The site on Caenorhabditis elegans vitellogenin-6 (vit-6) posed a problem of mixed chemistry. Its strands carried valine, isoleucine and leucine among charged and polar residues, beside a loop rich in glutamate and lysine. A binder had to cover the nonpolar patches while finding partners for any polar groups it shielded from water.

Target sequence: ANCVVKSTKINTFDQVAYRNQFTPCYSVLAKDCGSEKSEPRFVVLMKKINEKKEWKNVKVVYGENEIEMYKTEEGLICRVNGEEIEYQPESEIEKKQYNIIWLNKNTLKFDSDDVTVQFDGVNARIHLSALYRNQQCGLCGHYDNEKETEFYDAENQENTIPKFAKSYLYKDSKCN

Starting nanobody (VHH): QVQLVESGGGLVQPGGSLRLSCAASGFRFSSYAMNWVRQPPGKGLEWVSGISKSGDDTTYADSVEGRFTIIRDNDKKMVYLQMTSLKTEDTAVYYCAREWYYDFETGKYAMDVEGQGTQVTVSS

Predicted structure:
């Protein structure tokens, strides 16, 4: 299943489309919610980073690792645990159980058995393994094949969607 | 600079065999799934076969399954397509390509063709 996130539009894992505006604070796009009392195996976050352009920062928290991808004037940057990289060392791919590659010169992919994130600096595509059916939450919905109950009131979708979206703002001391 | 160089094409009779090669450079080959695509005369690109980064998982278009075998050698940075039982319908320019990506503008999956390809012609 795929969730497609564009500048102002999200098409969820259950193929429900709605309008969303990102802020300079991270929002949860997709998160392992299957073990409510244990640490999630992944969290995918996105924030806006430029007022004049639709540039975004995507962060993937995967196990003990934080992967950031974001656009700059000089191109798309990837950082792993704060360190800018072009390519993962081959010896670490198996150990960390994820891989980061360039799909083309303007597009990065984070790849793992649990979650895949394609990112071009503005737009993201998130793919989840079928194992996460009914076990994921975030702006990409619940992946439960139920479009009507995913996040909104059919009569006043924008009011329901802002409430839904606000519930997935990532709590950060600098972004209250 | 990413480079994919295809070779091994030629003229062959129906029922014949041919082995295509693709030499890769300018990127970390072992981190990418790889594909063969082809362009028949007067037609667009069609996908032929794909192989996972480890080489353990292969996939084929219905039209070539059982006749074509995709192989990779990560040490040599090579992808191969072993073709047998060739048919006139297999006539095309063959390209190797890295894995598919989602094109956010079109809403469709796309693949970048980066080499010049190699011509395969199957005719009596």
């Amino acid at each position: 299943a795929n969730c497609v996130v564009k500048s102002t539009k999200i098409n969820t894992f259950d193929q429900v489309a709605y309008r969303n505006q990102f802020t300079p604070c991270y929002s949860v796009l997709a998160k392992d919610c299957g073990s409510e009392k244990s640490e999630p195996r992944f969290v995918v976050l996105m924030k806006k980073i430029n007022e004049k352009k639709e540039w975004k920062n995507v962060k993937v928290v995967y196990g003990e690792n934080e992967i950031e991808m974001y656009k700059t004037e000089e191109g798309l940057i990837c950082r792993v645990n704060g360190e800018e990289i072009e390519y993962q060392p081959e010896s670490e791919i198996e150990k960390k159980q994820y891989n980061i590659i360039w799909l083309n010169k303007n597009t990065l992919k984070f790849d793992s058995d649990d979650v895949t994130v394609q990112f071009d600096g503005v737009n993201a595509r998130i793919h989840l393994s079928a194992l996460y059916r009914n076990q994921q939450c975030g702006l990409c919905g619940h992946y439960d094949n139920e479009k009507e109950t995913e996040f909104y009131d059919a009569e006043n979708q924008e009011n329901t969607i802002p409430k839904f979206a606000k519930s997935y703002l990532y709590k950060d001391s600098k972004c209250n | 600079q990413v480079q994919l160089v295809e070779s091994g094409g030629g003229l062959v009779q129906p029922g014949g065999s041919l082995r295509l090669s693709c030499a890769a450079s300018g990127f970390r080959f072992s981190s990418y799934a790889m594909n063969w695509v082809r362009q028949p005369p007067g037609k667009g690109l069609e996908w032929v076969s794909g192989i996972s980064k480890s080489g353990d998982d292969t996939t084929y278009a219905d039209s070539v399954e059982g006749r074509f075998t995709i192989i990779r050698d990560n040490d040599k940075k090579m992808v191969y397509l072993q073709m047998t039982s060739l048919k006139t319908e297999d006539t095309a320019v063959y390209y190797c390509a890295r894995e598919w990506y989602y094109d956010f503008e079109t809403g469709k999956y796309a693949m970048d063709v980066e080499g010049q390809g190699t011509q395969v012609t199957v005719s009596s």

Residues are numbered sequentially along each chain, not by an antibody scheme. All structures and outcomes here were computed from a model, and none was verified by measurement.

Honestly, the first mutant, p.Ala33Asp + p.Asp57Ser + p.Trp100Arg, looked like a wash for predicted binding. Binder positions 33 and 57 had no lasting contact before or after, and Arg100 only grazed target Leu103, as the tryptophan had. The pose shifted, pulling binder Tyr32 off target Ile101 and Trp102 while adding hydrogen bonds to the target's charged loop. These changes may have cancelled out, and the starting design remained the baseline.

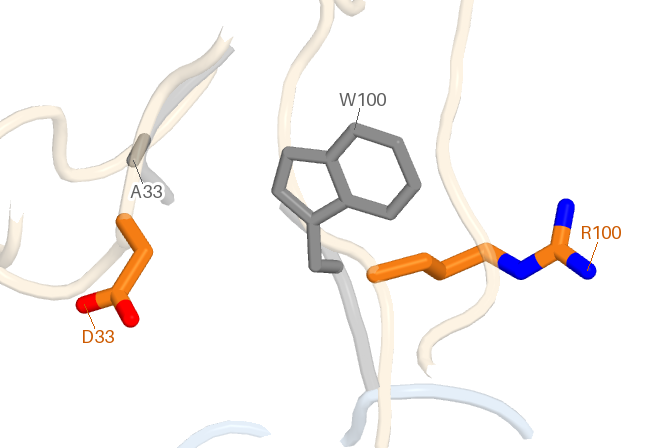
The binder's p.Trp100Arg and p.Ala33Asp, with old side chains gray and new ones orange; target residues, blue in close-ups, are too distant to appear here. Throughout, dashed lines are the polar contacts of just the one model drawn; some don't hold up in repeat predictions, and the text doesn't count them.

On the matter of p.Tyr32Val + p.Tyr101Glu, predicted binding suffered. Binder Tyr32 had rested against target Ile101 and Trp102 and hydrogen-bonded to the latter's backbone, whereas the shorter valine reached neither. In the shifted pose, binder Glu101 kept the tyrosine's contact with target Leu103 and added hydrogen bonds to target Asn104 and Thr107. These apparently did not repay the loss of two aromatic rings, and the mutant was dropped.

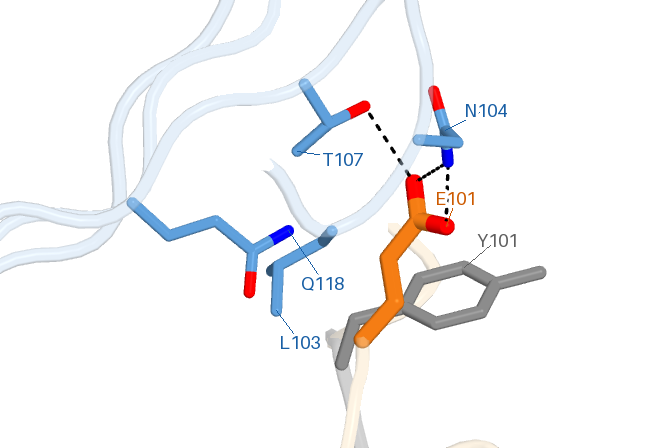
The binder's p.Tyr101Glu beside target Leu103, Asn104, Thr107 and Gln118.

The p.Asp57Ser + p.Trp100Arg + p.Ala110Thr variant showed essentially unchanged binding in the model. Binder Arg100 found a hydrogen bond to the backbone of target Leu103, while positions 57 and 110 stayed out of contact. The pose moved and binder Tyr32 again left target Ile101 and Trp102, perhaps offsetting the new bond. The baseline stood.

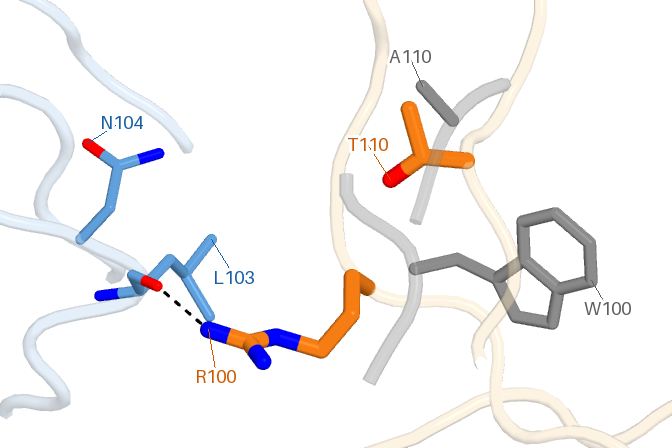
The binder's p.Trp100Arg and p.Ala110Thr, with target Leu103 and Asn104.

In terms of predicted binding, p.Asp57Glu + p.Trp100Arg + p.Lys108Thr was an improvement over the baseline. Binder Glu57, one methylene longer than the unengaged aspartate, hydrogen-bonded to the backbone of target Ala1. Binder Arg100 still only brushed target Leu103, and position 108 made no contact either way. The pose shifted, costing binder Tyr32 the same contacts as before but letting binder Ser31 hydrogen-bond to target Lys109 through its backbone and to target Asp111 through its hydroxyl. No single replacement could be credited, and all three entered the new baseline.

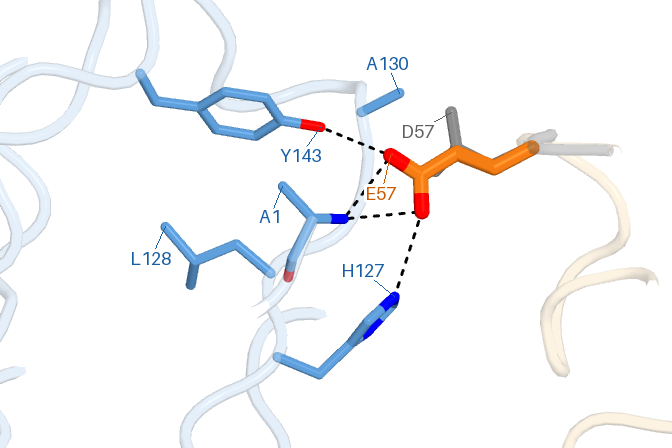
The binder's p.Asp57Glu, with the old binder laid onto the new pose, near target Ala1, His127 and Ala130.

Against that baseline, p.Glu57Ser + p.Met111Phe + p.Val113Ile was predicted to leave binding about the same. Binder Ser57 gave up the bond to target Ala1, and binder positions 111 and 113 stayed off the target. Contacts appeared elsewhere, including binder Lys53 against target Asp111, so the lost bond was presumably either minor or compensated. None of these replacements was kept.

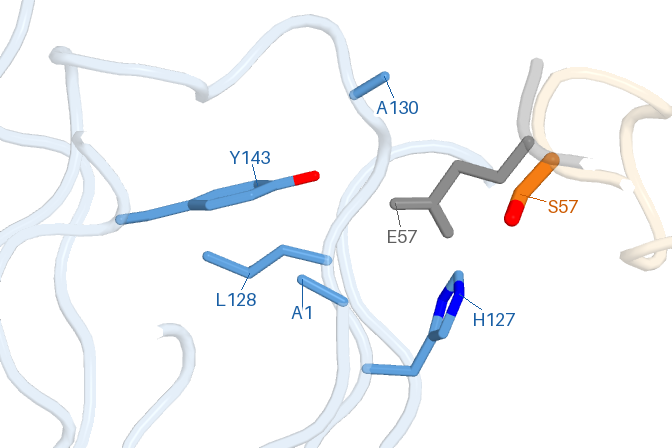
The binder's p.Glu57Ser near target Ala1, His127, Leu128 and Ala130.

Honestly, the p.Asn35Ser + p.Gly50Ala + p.Glu57Ser mutant looked like a step backward in the predictions. The only contact lost was that between binder position 57 and target Ala1, a loss the previous mutant had tolerated. Binder positions 35 and 50 had no lasting target contact in either form, so the contacts did not explain the decline. Altered support for the binding loops was one possibility. The baseline was retained.

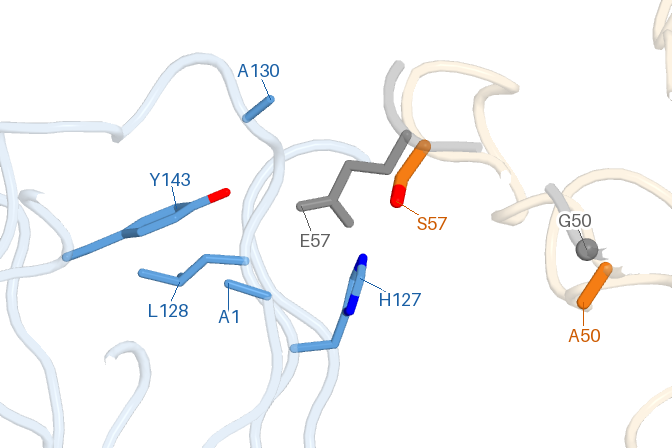
The binder's p.Glu57Ser and p.Gly50Ala, with target Ala1, Ala130 and Tyr143.

On the matter of p.Ser31Tyr + p.Ser52Asn + p.Glu99Thr + p.Tyr102Val, predicted binding suffered badly, and the nanobody could no longer be placed reliably. In the baseline, binder Ser31 had bonded to target Lys109 and Asp111, and binder Glu99 had formed a salt bridge with target Arg125. Binder Tyr102 had lain against target Val4 and Arg125, with a backbone bond to target Gln118. Only binder Ser52 had been unengaged. Disturbing three contact points at once was probably too much, though the blame could not be apportioned, and the mutant was discarded.

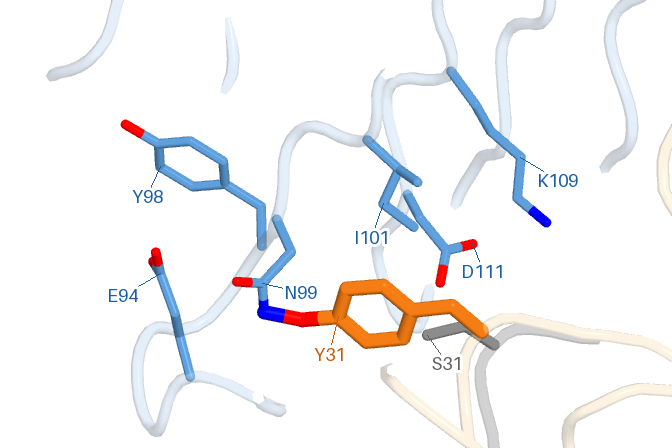
The binder's p.Ser31Tyr among target Asn99, Ile101, Lys109 and Asp111.

The p.Ser31Asn + p.Glu57Ser variant showed sharply reduced binding in the model, again without a trustworthy pose. Serine at binder position 57 had appeared before without such a collapse, which cast suspicion on position 31. A small hydroxyl apparently suited the space beside target Lys109 and Asp111, where a larger amide may have crowded its neighbours or spoiled the hydrogen-bond geometry. The baseline did not change.

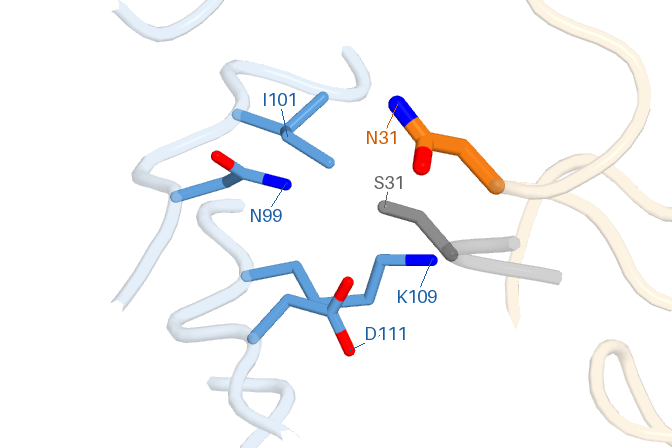
The binder's p.Ser31Asn beside target Asn99, Ile101, Lys109 and Asp111.

In terms of predicted binding, p.Arg28Thr + p.Ser30Arg + p.Glu57Lys + p.Arg100Lys was a step up from the baseline. Binder Arg28 had hydrogen-bonded to the backbone of target Ile93 and Glu94 and leaned on target Lys95. Binder Arg30 took over those contacts from a previously idle position, while Thr28 bonded to the backbone of target Ser91 and Ile93. Binder Lys57 lost the bond to target Ala1, and binder Lys100 merely skimmed target Leu103.

Elsewhere, binder Lys77 gained a salt bridge with target Glu92, and binder Glu99 lost its bridge to target Arg125. A broader hold on the charged loop plausibly explained the gain, and all four replacements were carried forward.

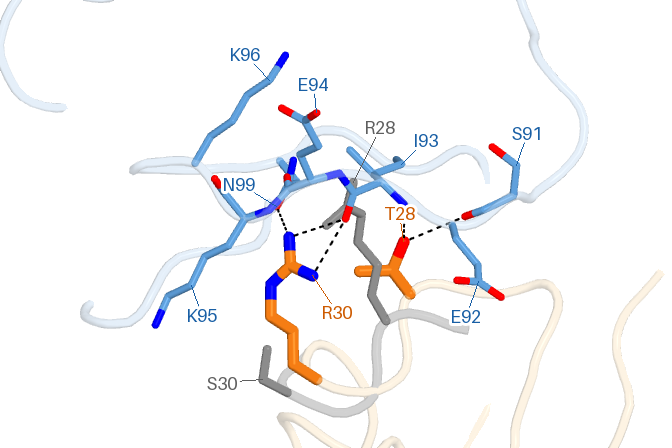
The binder's p.Arg28Thr and p.Ser30Arg along the target loop from Ser91 to Lys96.

Against the new baseline, p.Ala110Tyr was predicted to make neither a better nor a poorer binder. Neither side chain held a target contact, so the ring seemed to have nothing to cover. Binder Lys100 and Tyr101 picked up contacts with target Leu103 to no evident benefit, and the alanine stayed.

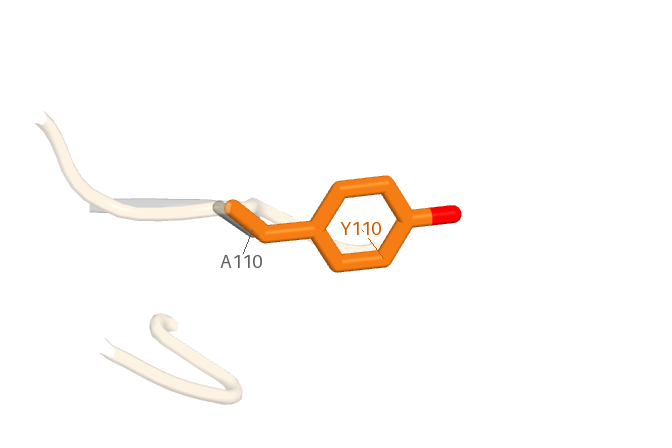
The binder's p.Ala110Tyr, with no target residue near enough to draw.

Honestly, the p.Lys57Ser + p.Ala110Tyr mutant looked like a wash in the model. Both positions remained clear of the target. Binder Lys100 gained contacts with target Leu103 while binder Tyr109 let go of target Arg125, possibly an even trade. The baseline was kept.

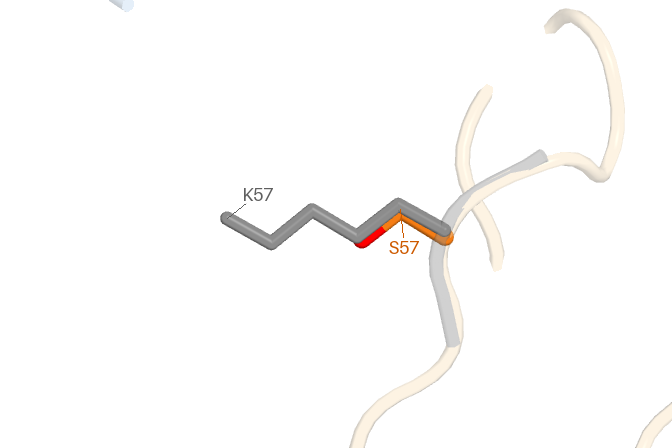
The binder's p.Lys57Ser, with no target residue within drawing distance.

On the matter of p.Thr28Tyr + p.Ala33Asp, predicted binding improved. Where threonine had offered only hydrogen bonds, binder Tyr28 settled against target Ile93, Lys95, Asn99 and Ile101. It also hydrogen-bonded to target Asn99 and paired backbone to backbone with target Ser91. A ring with a polar tip seemed well matched to two isoleucines, a lysine's hydrocarbon stem and an amide. Binder Asp33, like the alanine, made no lasting contact, although its neighbours Ser31 and Tyr32 gained contacts with target Lys109. Both replacements joined the baseline.

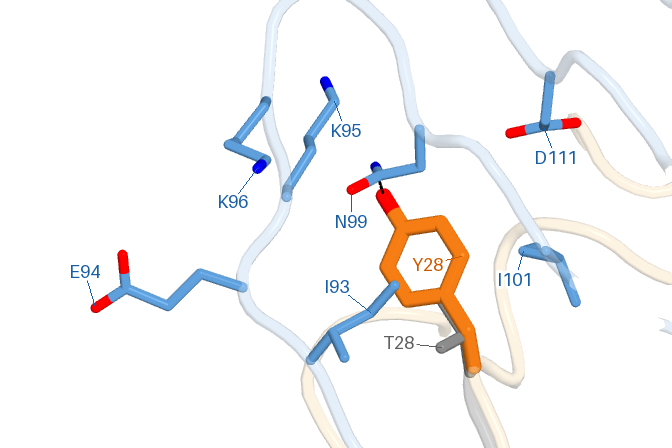
The binder's p.Thr28Tyr among target Ile93, Lys95, Asn99 and Ile101.

The p.Tyr28Thr + p.Lys57Ser + p.Ala110Tyr variant showed reduced binding in the model and was set aside. Binder Thr28 bonded to the target loop's backbone but lacked the ring's packing, and both binder Ser31 and Tyr32 lost a contact with target Lys109. The other two replacements touched nothing and had been neutral together on the previous baseline, making the loss of binder Tyr28 the likely cause.

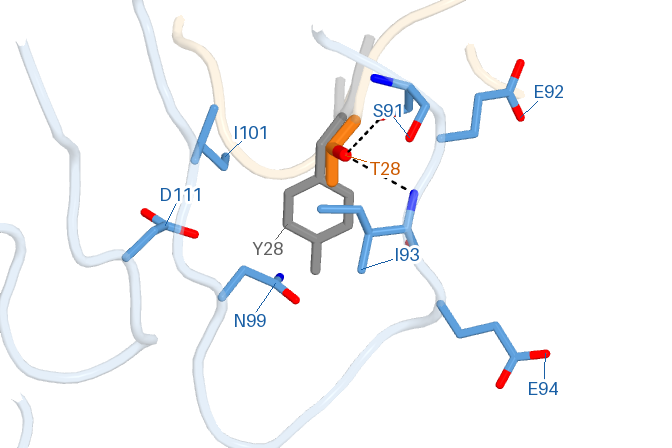
The binder's p.Tyr28Thr beside target Ser91, Ile93, Asn99 and Ile101.

In terms of predicted binding, p.Tyr28Thr + p.Asp56Ser + p.Lys57Glu was a step backward from the baseline. The ring's packing and the same two contacts with target Lys109 disappeared again. Binder position 56 stayed unengaged, and binder Glu57 only grazed target Ala130. Binder Arg30 gained hydrogen bonds to the backbone of target Ile93 and Glu94, but these apparently could not substitute for the aromatic contact, and the baseline held.

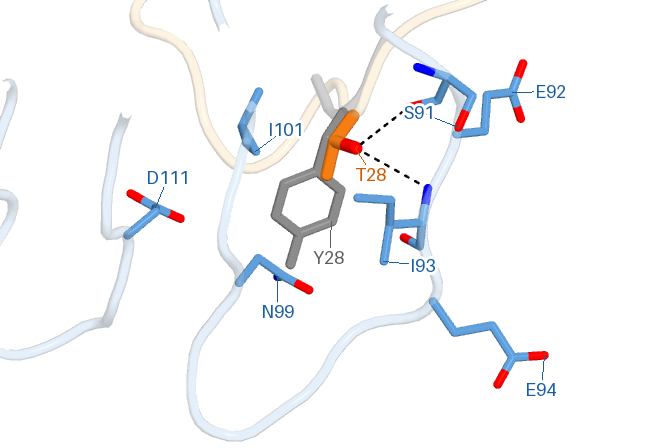
The binder's p.Tyr28Thr with target Ser91, Glu92, Ile93 and Glu94.

The best design overall was the baseline established by p.Thr28Tyr + p.Ala33Asp. Relative to the start it carried p.Arg28Tyr + p.Ser30Arg + p.Ala33Asp + p.Asp57Lys + p.Trp100Lys + p.Lys108Thr, and it was predicted to bind far better, with a confidently modelled interface.

Final sequence: QVQLVESGGGLVQPGGSLRLSCAASGFYFRSYDMNWVRQPPGKGLEWVSGISKSGDKTTYADSVEGRFTIIRDNDKKMVYLQMTSLKTEDTAVYYCAREKYYDFETGTYAMDVEGQGTQVTVSS

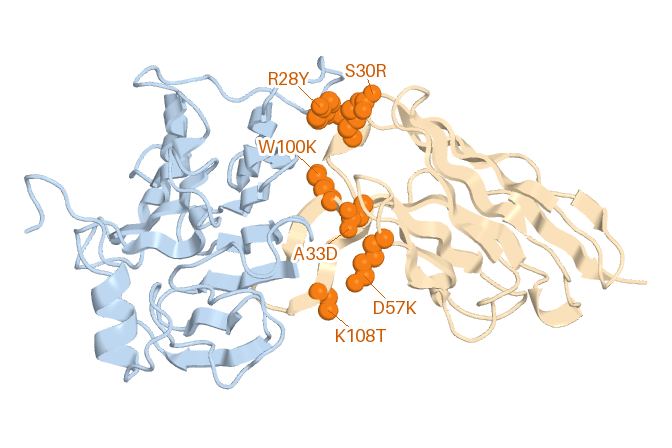
The final complex, with the target pale blue, the binder pale orange and side chains that differ from the start as orange spheres.

The predictions favored aromatic side chains on two nonpolar patches. Binder Tyr28 covered target Ile93 and Ile101, while binder Tyr102 and Phe104 covered target Val4 and lay against target Arg125, though Phe104 was never varied. They also favored a small hydroxyl at binder position 31, facing target Lys109 and Asp111. Basic residues met the site's acids, with binder Lys53, Lys77 and Arg98 forming salt bridges to target Asp111, Glu92 and Glu90, respectively. Binder Tyr32 served both chemistries, resting on target Leu103 and Lys109 and hydrogen-bonding to target Glu90.

The predictions disfavored mutants that enlarged binder Ser31, shrank Tyr28 to threonine, or removed the rings of Tyr32 and Tyr101 together. They showed no consistent preference at binder position 57, and no reward for extra bulk at binder position 110, where it met no target surface.